Researcher: The starting design is a nanobody against a DUF721 domain-containing protein from Flavobacteriales.

Target: MKRINETSSIKEVLNSFFNQKQINQGVVNSKIGIAWKKTAGNQLSKYTKDIYLKKNTLFIRVSNPMLKEEISYSKKKIIELINSELEKDIVEKIVLL

Starting nanobody: QVQLVESGGGLVQAGGSLRLSCAASGSTSRILNRGWYRQAPGKQRELVAAILLGRTIIYADSVKGRFTLSRDNAKNTVYLQMNSLKPEDTAVYYCNVTGLGDYWGQGTQVTVSS

Predicted complex (target, then binder):
């Protein structure tokens, strides 16, 4: 375990925090497509035009209005399943585009 | 984990009916989509019918009007009622669920003789 000296420059502490946050977001963003495919399956994935995570909000663009409405009723379940697949409680909210 | 048990396949004459069942066990509260696919010899596996997001039912064009997908949530089971069967419906039928992972049954053979 690497110990950071308390008298270390504020820049070093901020850079360490910033880099760690960037790496986590990069890993989560690269996994979103995989997790969605596994969660949504082939058919729902075909109707998904775009999916991405921005902070703690998952944005989903769906081409079929009926499925868009059905997703709105399943947001809590989708959040639970996506977070389980990501092995991290990152997604807090879903916005349908 | 989810385990799927398929039943109801068999041999039937053209014009006849069969009812397939797929019972799910394990982490079933995490199932988002459920459906049936089929694969005939030498062909790719194709969608037959699916329930998406627990509400929206879709059918392949080739089975619309003849097949009906239904469910019994208390038994964690989906059913595929297949009426007016044709020889081209002959295939191995697979149950599929998605949600927490992507799971497939072992398949059940449906053979429709002319």
């Amino acid at each position: 375990m690497k110990r950071i000296n308390e008298t270390s420059s504020i820049k070093e502490v901020l850079n360490s925090f910033f880099n760690q946050k960037q790496i986590n977001q990069g890993v989560v963003n690269s996994k979103i497509g995989i997790a969605w495919k596994k969660t949504a399956g082939n058919q729902l994935s075909k109707y998904t035009k775009d999916i991405y995570l921005k902070k703690n909000t998952l944005f989903i663009r769906v081409s079929n209005p009926m499925l868009k409405e059905e997703i709105s009723y399943s947001k809590k379940k989708i959040i639970e399943l996506i977070n389980s697949e990501l092995e991290k409680d990152i997604v807090e909210k879903i916005v349908l585009l | 984990q989810v385990q799927l048990v398929e039943s109801g396949g068999g041999l039937v004459q053209a014009g006849g009916s069969l009812r397939l069942s797929c019972a799910a066990s394990g982490s079933t509260s995490r199932i988002l989509n459920r459906g049936w696919y089929r694969q005939a010899p030498g062909k790719q596996r194709e969608l037959v019918a699916a329930i998406l997001l627990g509400r929206t039912i879709i059918y392949a064009d080739s089975v619309k009007g003849r097949f009906t997908l239904s469910r019994d949530n208390a038994k964690n089971t989906v059913y595929l009622q297949m009426n007016s069967l044709k020889p081209e419906d002959t295939a191995v039928y697979y149950c599929n669920v998605t949600g927490l992972g992507d799971y497939w049954g072992q398949g059940t053979q449906v053979t429709v003789s002319s």

How does it sit?

Modeller: Every structure and outcome here is a computed prediction rather than a measurement. Numbering runs sequentially along each chain, without an antibody scheme. The nanobody lies across a helical face of the target. CDR1 meets target Lys77, Ile78 and Leu81, CDR2 covers the region around Leu67 and Glu70, and CDR3 hydrogen-bonds to Thr39. The nanobody's framework residues Tyr37 and Leu47 reach target Gln43.

Researcher: Is binding better after L32Y+I58Q, or not?

Modeller: Not. It's predicted to be worse. In the nanobody, Leu32 of CDR1 nestles among target Thr39, Lys77, Ile78 and Leu81, and Ile58 of CDR2 rests against Gln43. The variant has no reliable pose. Tyrosine may be too bulky there, but either substitution could be responsible.

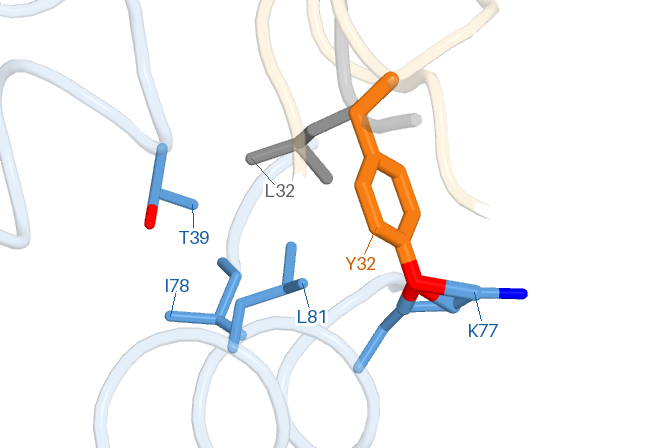
L32Y near target Thr39, Lys77, Ile78 and Leu81, with the old side chain gray, the new one orange and the target blue. Each close-up shows one of several predicted models, with close polar atoms joined by dashes; the text goes by what most predictions agree on, which may be fewer bonds.

Researcher: Any binding penalty from D102Y?

Modeller: None predicted, and no bonus either. Asp102 in CDR3 only grazes target Lys38. Tyrosine leans on target Gly41 and hydrogen-bonds to Asn42, but nanobody Thr98 loses its bond to the Thr39 backbone. The changes may cancel, and the starting design stays.

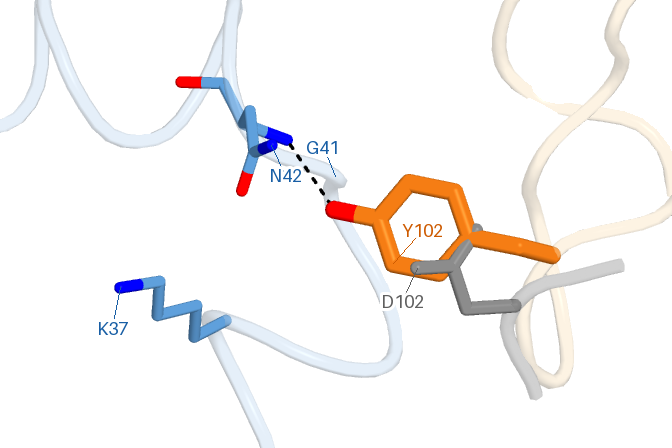
D102Y with target Lys37, Gly41 and Asn42.

Researcher: Does the D102P variant bind the target more tightly than the best design so far?

Modeller: Yes, it's predicted to bind more tightly. Proline settles against target Lys38, which aspartate only brushed. Its ring may suit lysine's hydrocarbon stem and also stiffen CDR3. D102P is carried forward.

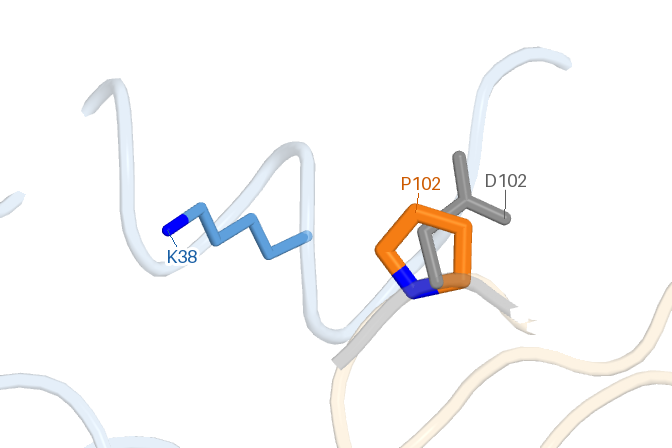
D102P with target Lys38.

Researcher: How's binding affected by R34M+L100I?

Modeller: Positively, in the prediction, and both are kept. Position 34 in CDR1 has no lasting target contact as either residue. In CDR3, Leu100 skims target Leu81 and Glu85, and isoleucine skims only Leu81. These contacts don't explain the gain.

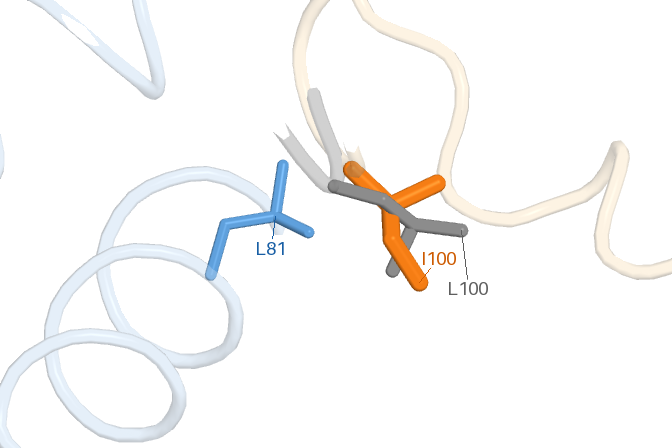
L100I with target Leu81.

Researcher: Is binding better after T98I?

Modeller: No, it's predicted to be far worse. Thr98 in CDR3 lies against target Gly41, and with isoleucine no dependable pose emerges. So near the target's backbone, extra bulk and a missing hydroxyl could both hurt. Threonine stays.

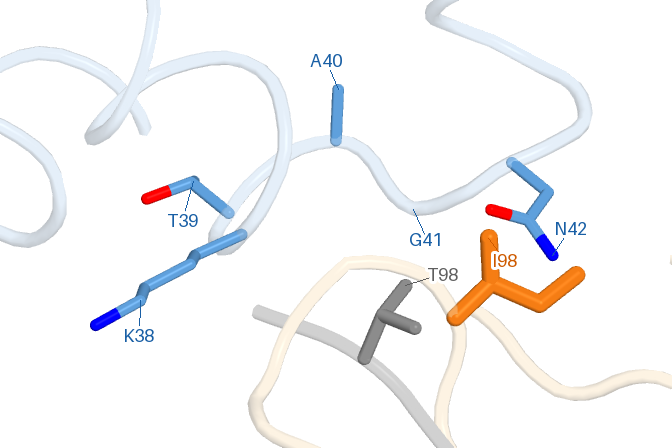
T98I laid onto the earlier design's pose, with target Lys38 through Asn42.

Researcher: Does R30M+N33S carry a binding penalty?

Modeller: None; it's a predicted bonus, and this CDR1 pair is kept. Arg30 touches target Leu81 and hydrogen-bonds to Ser84, while methionine lies along Lys77 and Leu81. Ser33 gives up asparagine's bond to the target's Ala40 backbone. Nanobody Thr98 gains contact with Ala40, and Leu32 loses Ile78. Nonpolar packing may outweigh the lost bonds, though neither substitution can be credited alone.

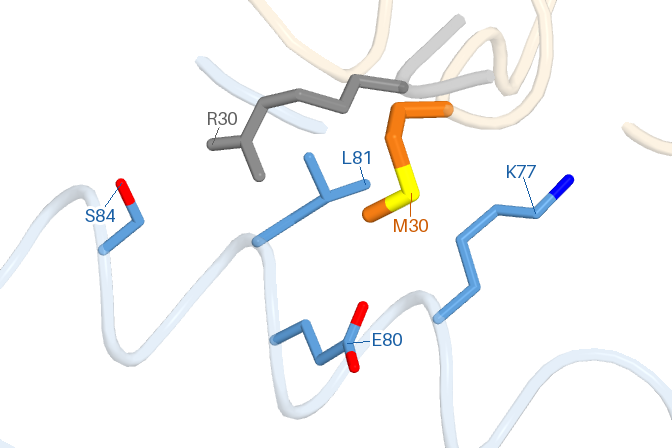
R30M with target Lys77, Glu80, Leu81 and Ser84.

Researcher: Does the L32K+G99L variant bind more tightly than the best design so far?

Modeller: No; predicted binding is much weaker, with no settled pose, so both are dropped. Leu32 contacts target Lys77 and Leu81, and Gly99 in CDR3 forms a backbone-to-backbone hydrogen bond with target Thr39. Lysine would bring like charges together, and leucine might crowd that bond. Either could suffice.

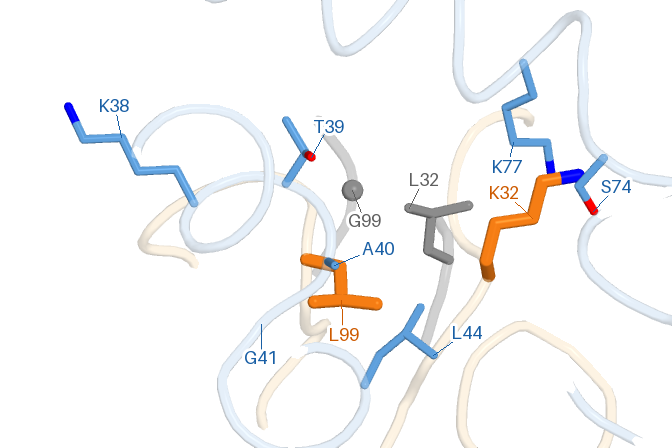
L32K+G99L laid onto the earlier design's pose, with target residues including Thr39, Ala40 and Lys77.

Researcher: What does L32I+I58E do to binding?

Modeller: The predicted effect is negative, so neither is kept. Ile32 retains leucine's contacts with target Lys77 and Leu81. Glu58 keeps target Tyr47 but trades Gln43 for a salt bridge to Lys46, and nanobody Met30 picks up Glu80. An exposed salt bridge may not repay lost packing, or isoleucine's branching may fit less well.

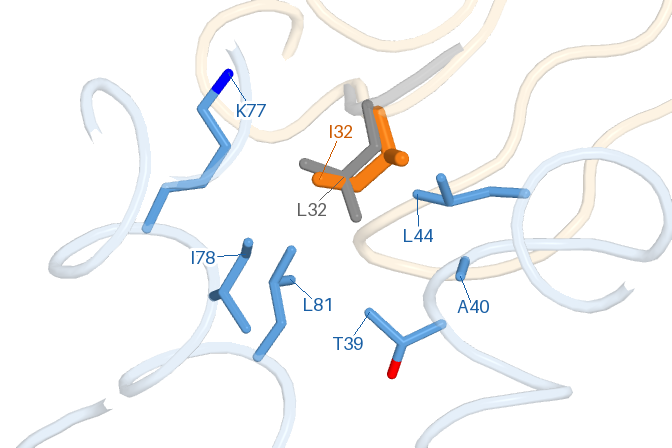
L32I with target residues including Thr39, Lys77 and Leu81.

Researcher: Is binding better after G54Y, or not?

Modeller: Better, yes, as modelled. Gly54 in CDR2 offers only a backbone hydrogen bond to target Glu70. Tyrosine preserves it and lays its ring against Glu70 and Tyr73, and that added packing probably explains the gain. G54Y is carried forward.

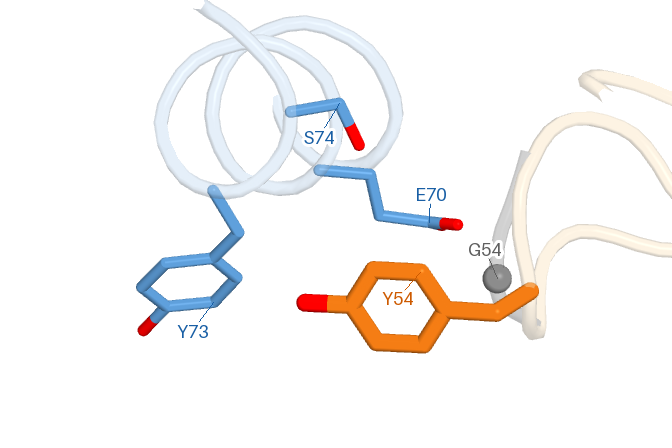
G54Y with target Glu70, Tyr73 and Ser74.

Researcher: Any binding penalty from L32R?

Modeller: Yes, a large predicted penalty. Leu32 sits among target Thr39, Lys77 and Leu81, and arginine leaves the pose unresolved. A long, positive side chain seems ill suited to a largely nonpolar site beside a lysine. Leucine stays.

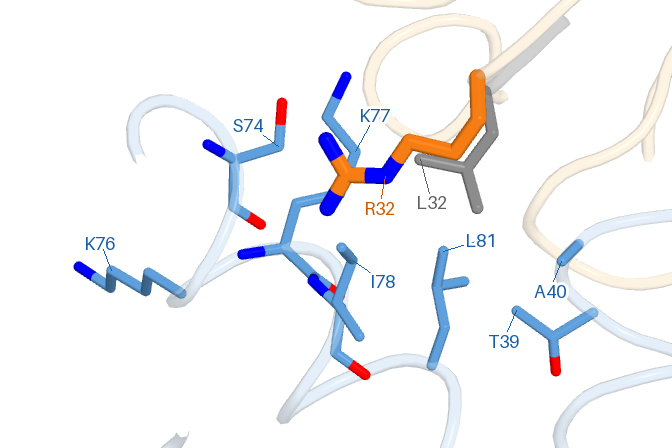
L32R laid onto the earlier design's pose, with target residues including Thr39, Lys77 and Leu81.

Researcher: Does the I100W variant bind more tightly than the best design so far?

Modeller: No, predicted binding is essentially unchanged. Ile100 just reaches target Leu81, whereas tryptophan spreads over Glu80, Leu81 and Ser84. But nanobody Leu32 loses contact with Thr39, which may offset that. Isoleucine stays.

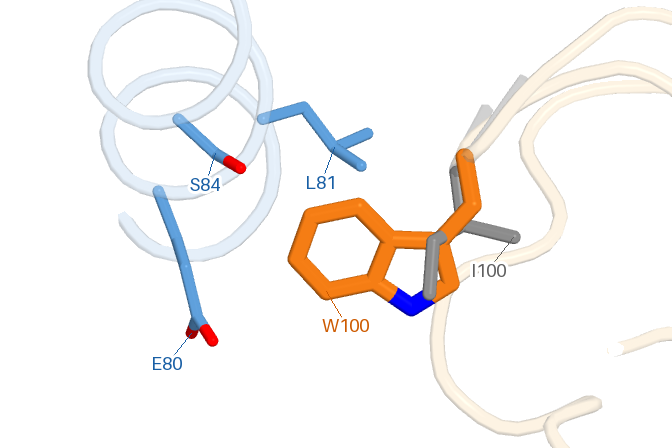
I100W with target Glu80, Leu81 and Ser84.

Researcher: How's binding affected by T56M+G99L?

Modeller: Very negatively, by prediction, and both are dropped. Thr56 in CDR2 touches target Leu67 and hydrogen-bonds to Glu70 through both backbone and side chain. Methionine lacks the hydroxyl, and leucine again might crowd the bond between Gly99 and target Thr39. With no trustworthy pose, the blame can't be divided.

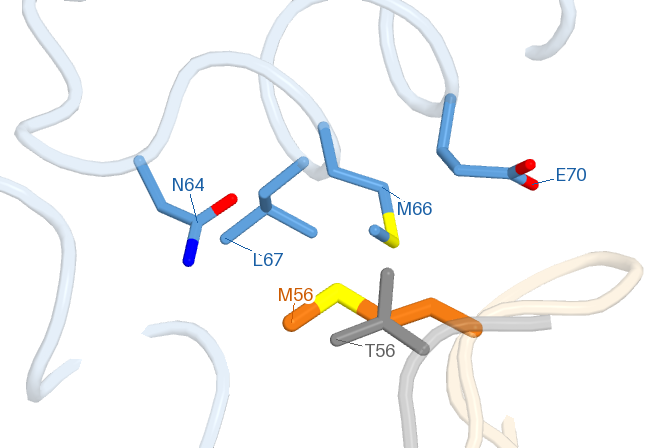
T56M with target Asn64, Met66, Leu67 and Glu70.

Researcher: And is binding better after G99R?

Modeller: No, it's expected to be far worse, and the variant finds no clear pose. Having no side chain probably lets Gly99 approach target Thr39 closely enough to bond, which would fit the leucine variants too. Glycine stays.

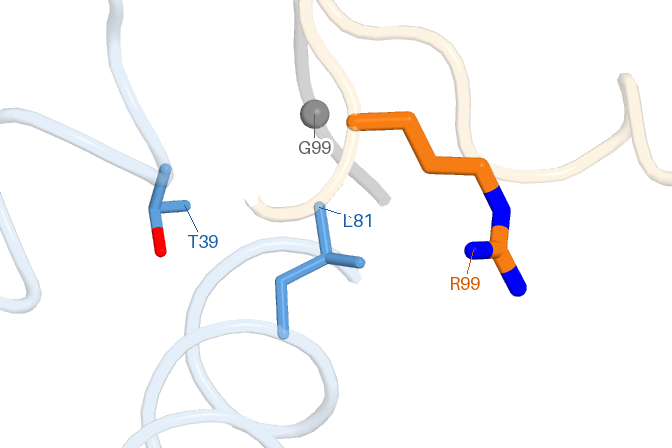
G99R with target Thr39 and Leu81.

Researcher: Is there a binding penalty from Y54D?

Modeller: Yes, a heavy one is predicted, with the pose left uncertain. Aspartate removes the ring lying against target Glu70 and Tyr73. Since glycine held a pose without a ring, repulsion from Glu70 likely contributes. Tyrosine stays.

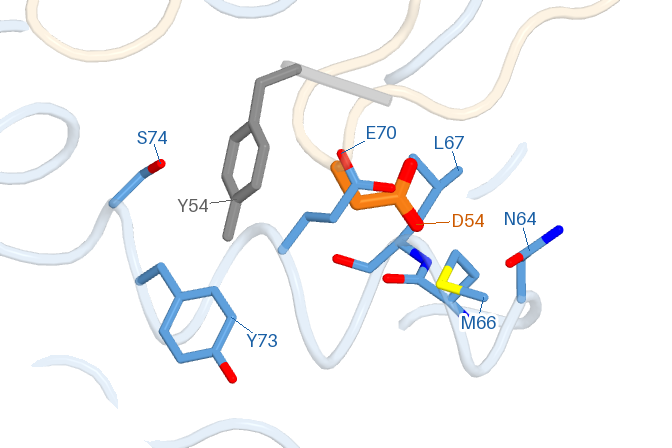
Y54D laid onto the earlier design's pose, with target residues including Glu70 and Tyr73.

Researcher: Does the T98H+P102Y variant bind more tightly than the best design so far?

Modeller: No; computed binding is far weaker, so neither is kept. His98 still touches target Ala40 and Gly41, but bonds to the backbone of Lys38, whereas Thr98 here bonds to that of Ala40. Tyr102 loses proline's light touch on Lys38 and finds no stable partner. CDR3 may sit less well, though the effects can't be separated.

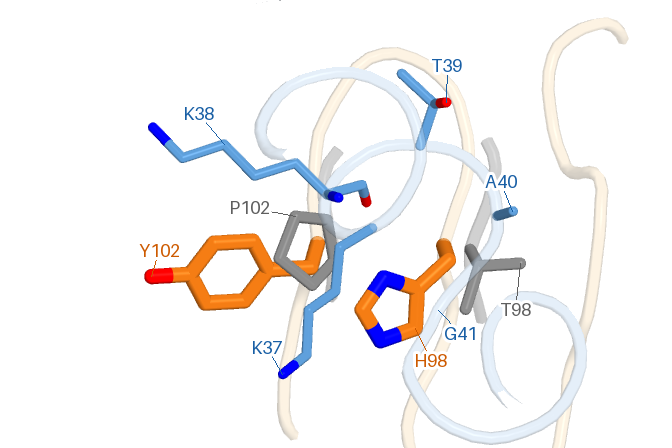
T98H+P102Y with target Lys37 through Gly41.

Researcher: How does L32R+L53R affect binding?

Modeller: Very negatively, in the model, with no credible pose. Besides Leu32's contacts, it puts at risk those of CDR2's Leu53 with target Leu44, Glu70 and Ile71. Arginine seems a poor match for that mostly nonpolar patch, but L32R alone is already very damaging, so L53R's share is unknown.

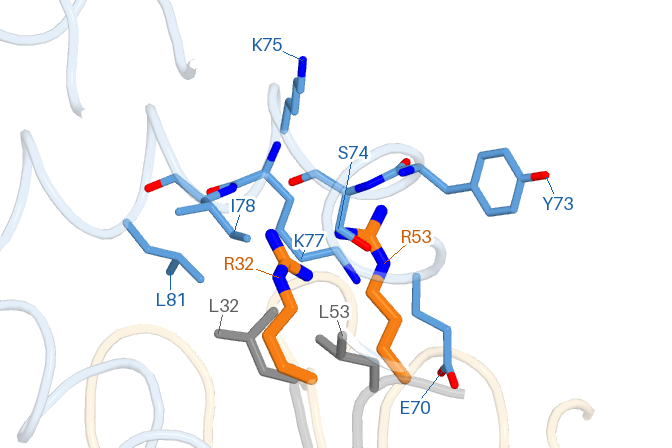
L32R+L53R laid onto the earlier design's pose, with target residues including Glu70, Lys77 and Leu81.

Researcher: Which design comes out best?

Modeller: The one carrying R30M+N33S+R34M+G54Y+L100I+D102P. It's predicted to bind far better than the start, with a confidently modelled interface.

Its sequence: QVQLVESGGGLVQAGGSLRLSCAASGSTSMILSMGWYRQAPGKQRELVAAILLYRTIIYADSVKGRFTLSRDNAKNTVYLQMNSLKPEDTAVYYCNVTGIGPYWGQGTQVTVSS

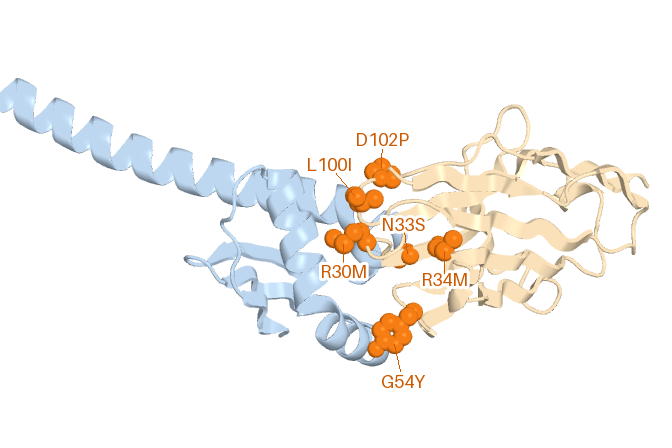
The final complex, with the target pale blue, the nanobody pale orange and side chains that differ from the start as orange spheres.

Researcher: So what does this target want from a binder?

Modeller: The predictions favor nonpolar packing around close backbone hydrogen bonds. At target Lys77 and Leu81, they favor Leu32 and, as part of a pair, Met30, while the backbones of nanobody Ser29 and Ile31 bond to Lys77. Around target Glu70 and Tyr73, they favor an aromatic Tyr54, beside Leu53's nonpolar contacts and Thr56's hydroxyl. Target Thr39 through Gly41 appear to need small partners, Thr98 and Gly99, with Pro102 nearby. Nanobody Tyr37, Leu47, Leu52 and Ile58 cover target Gln43.

They argue against positive charge at nanobody position 32, negative charge at 54, and bulk at 98 or 99. Large aromatics at 100 or 102 can add contacts without improving predicted binding.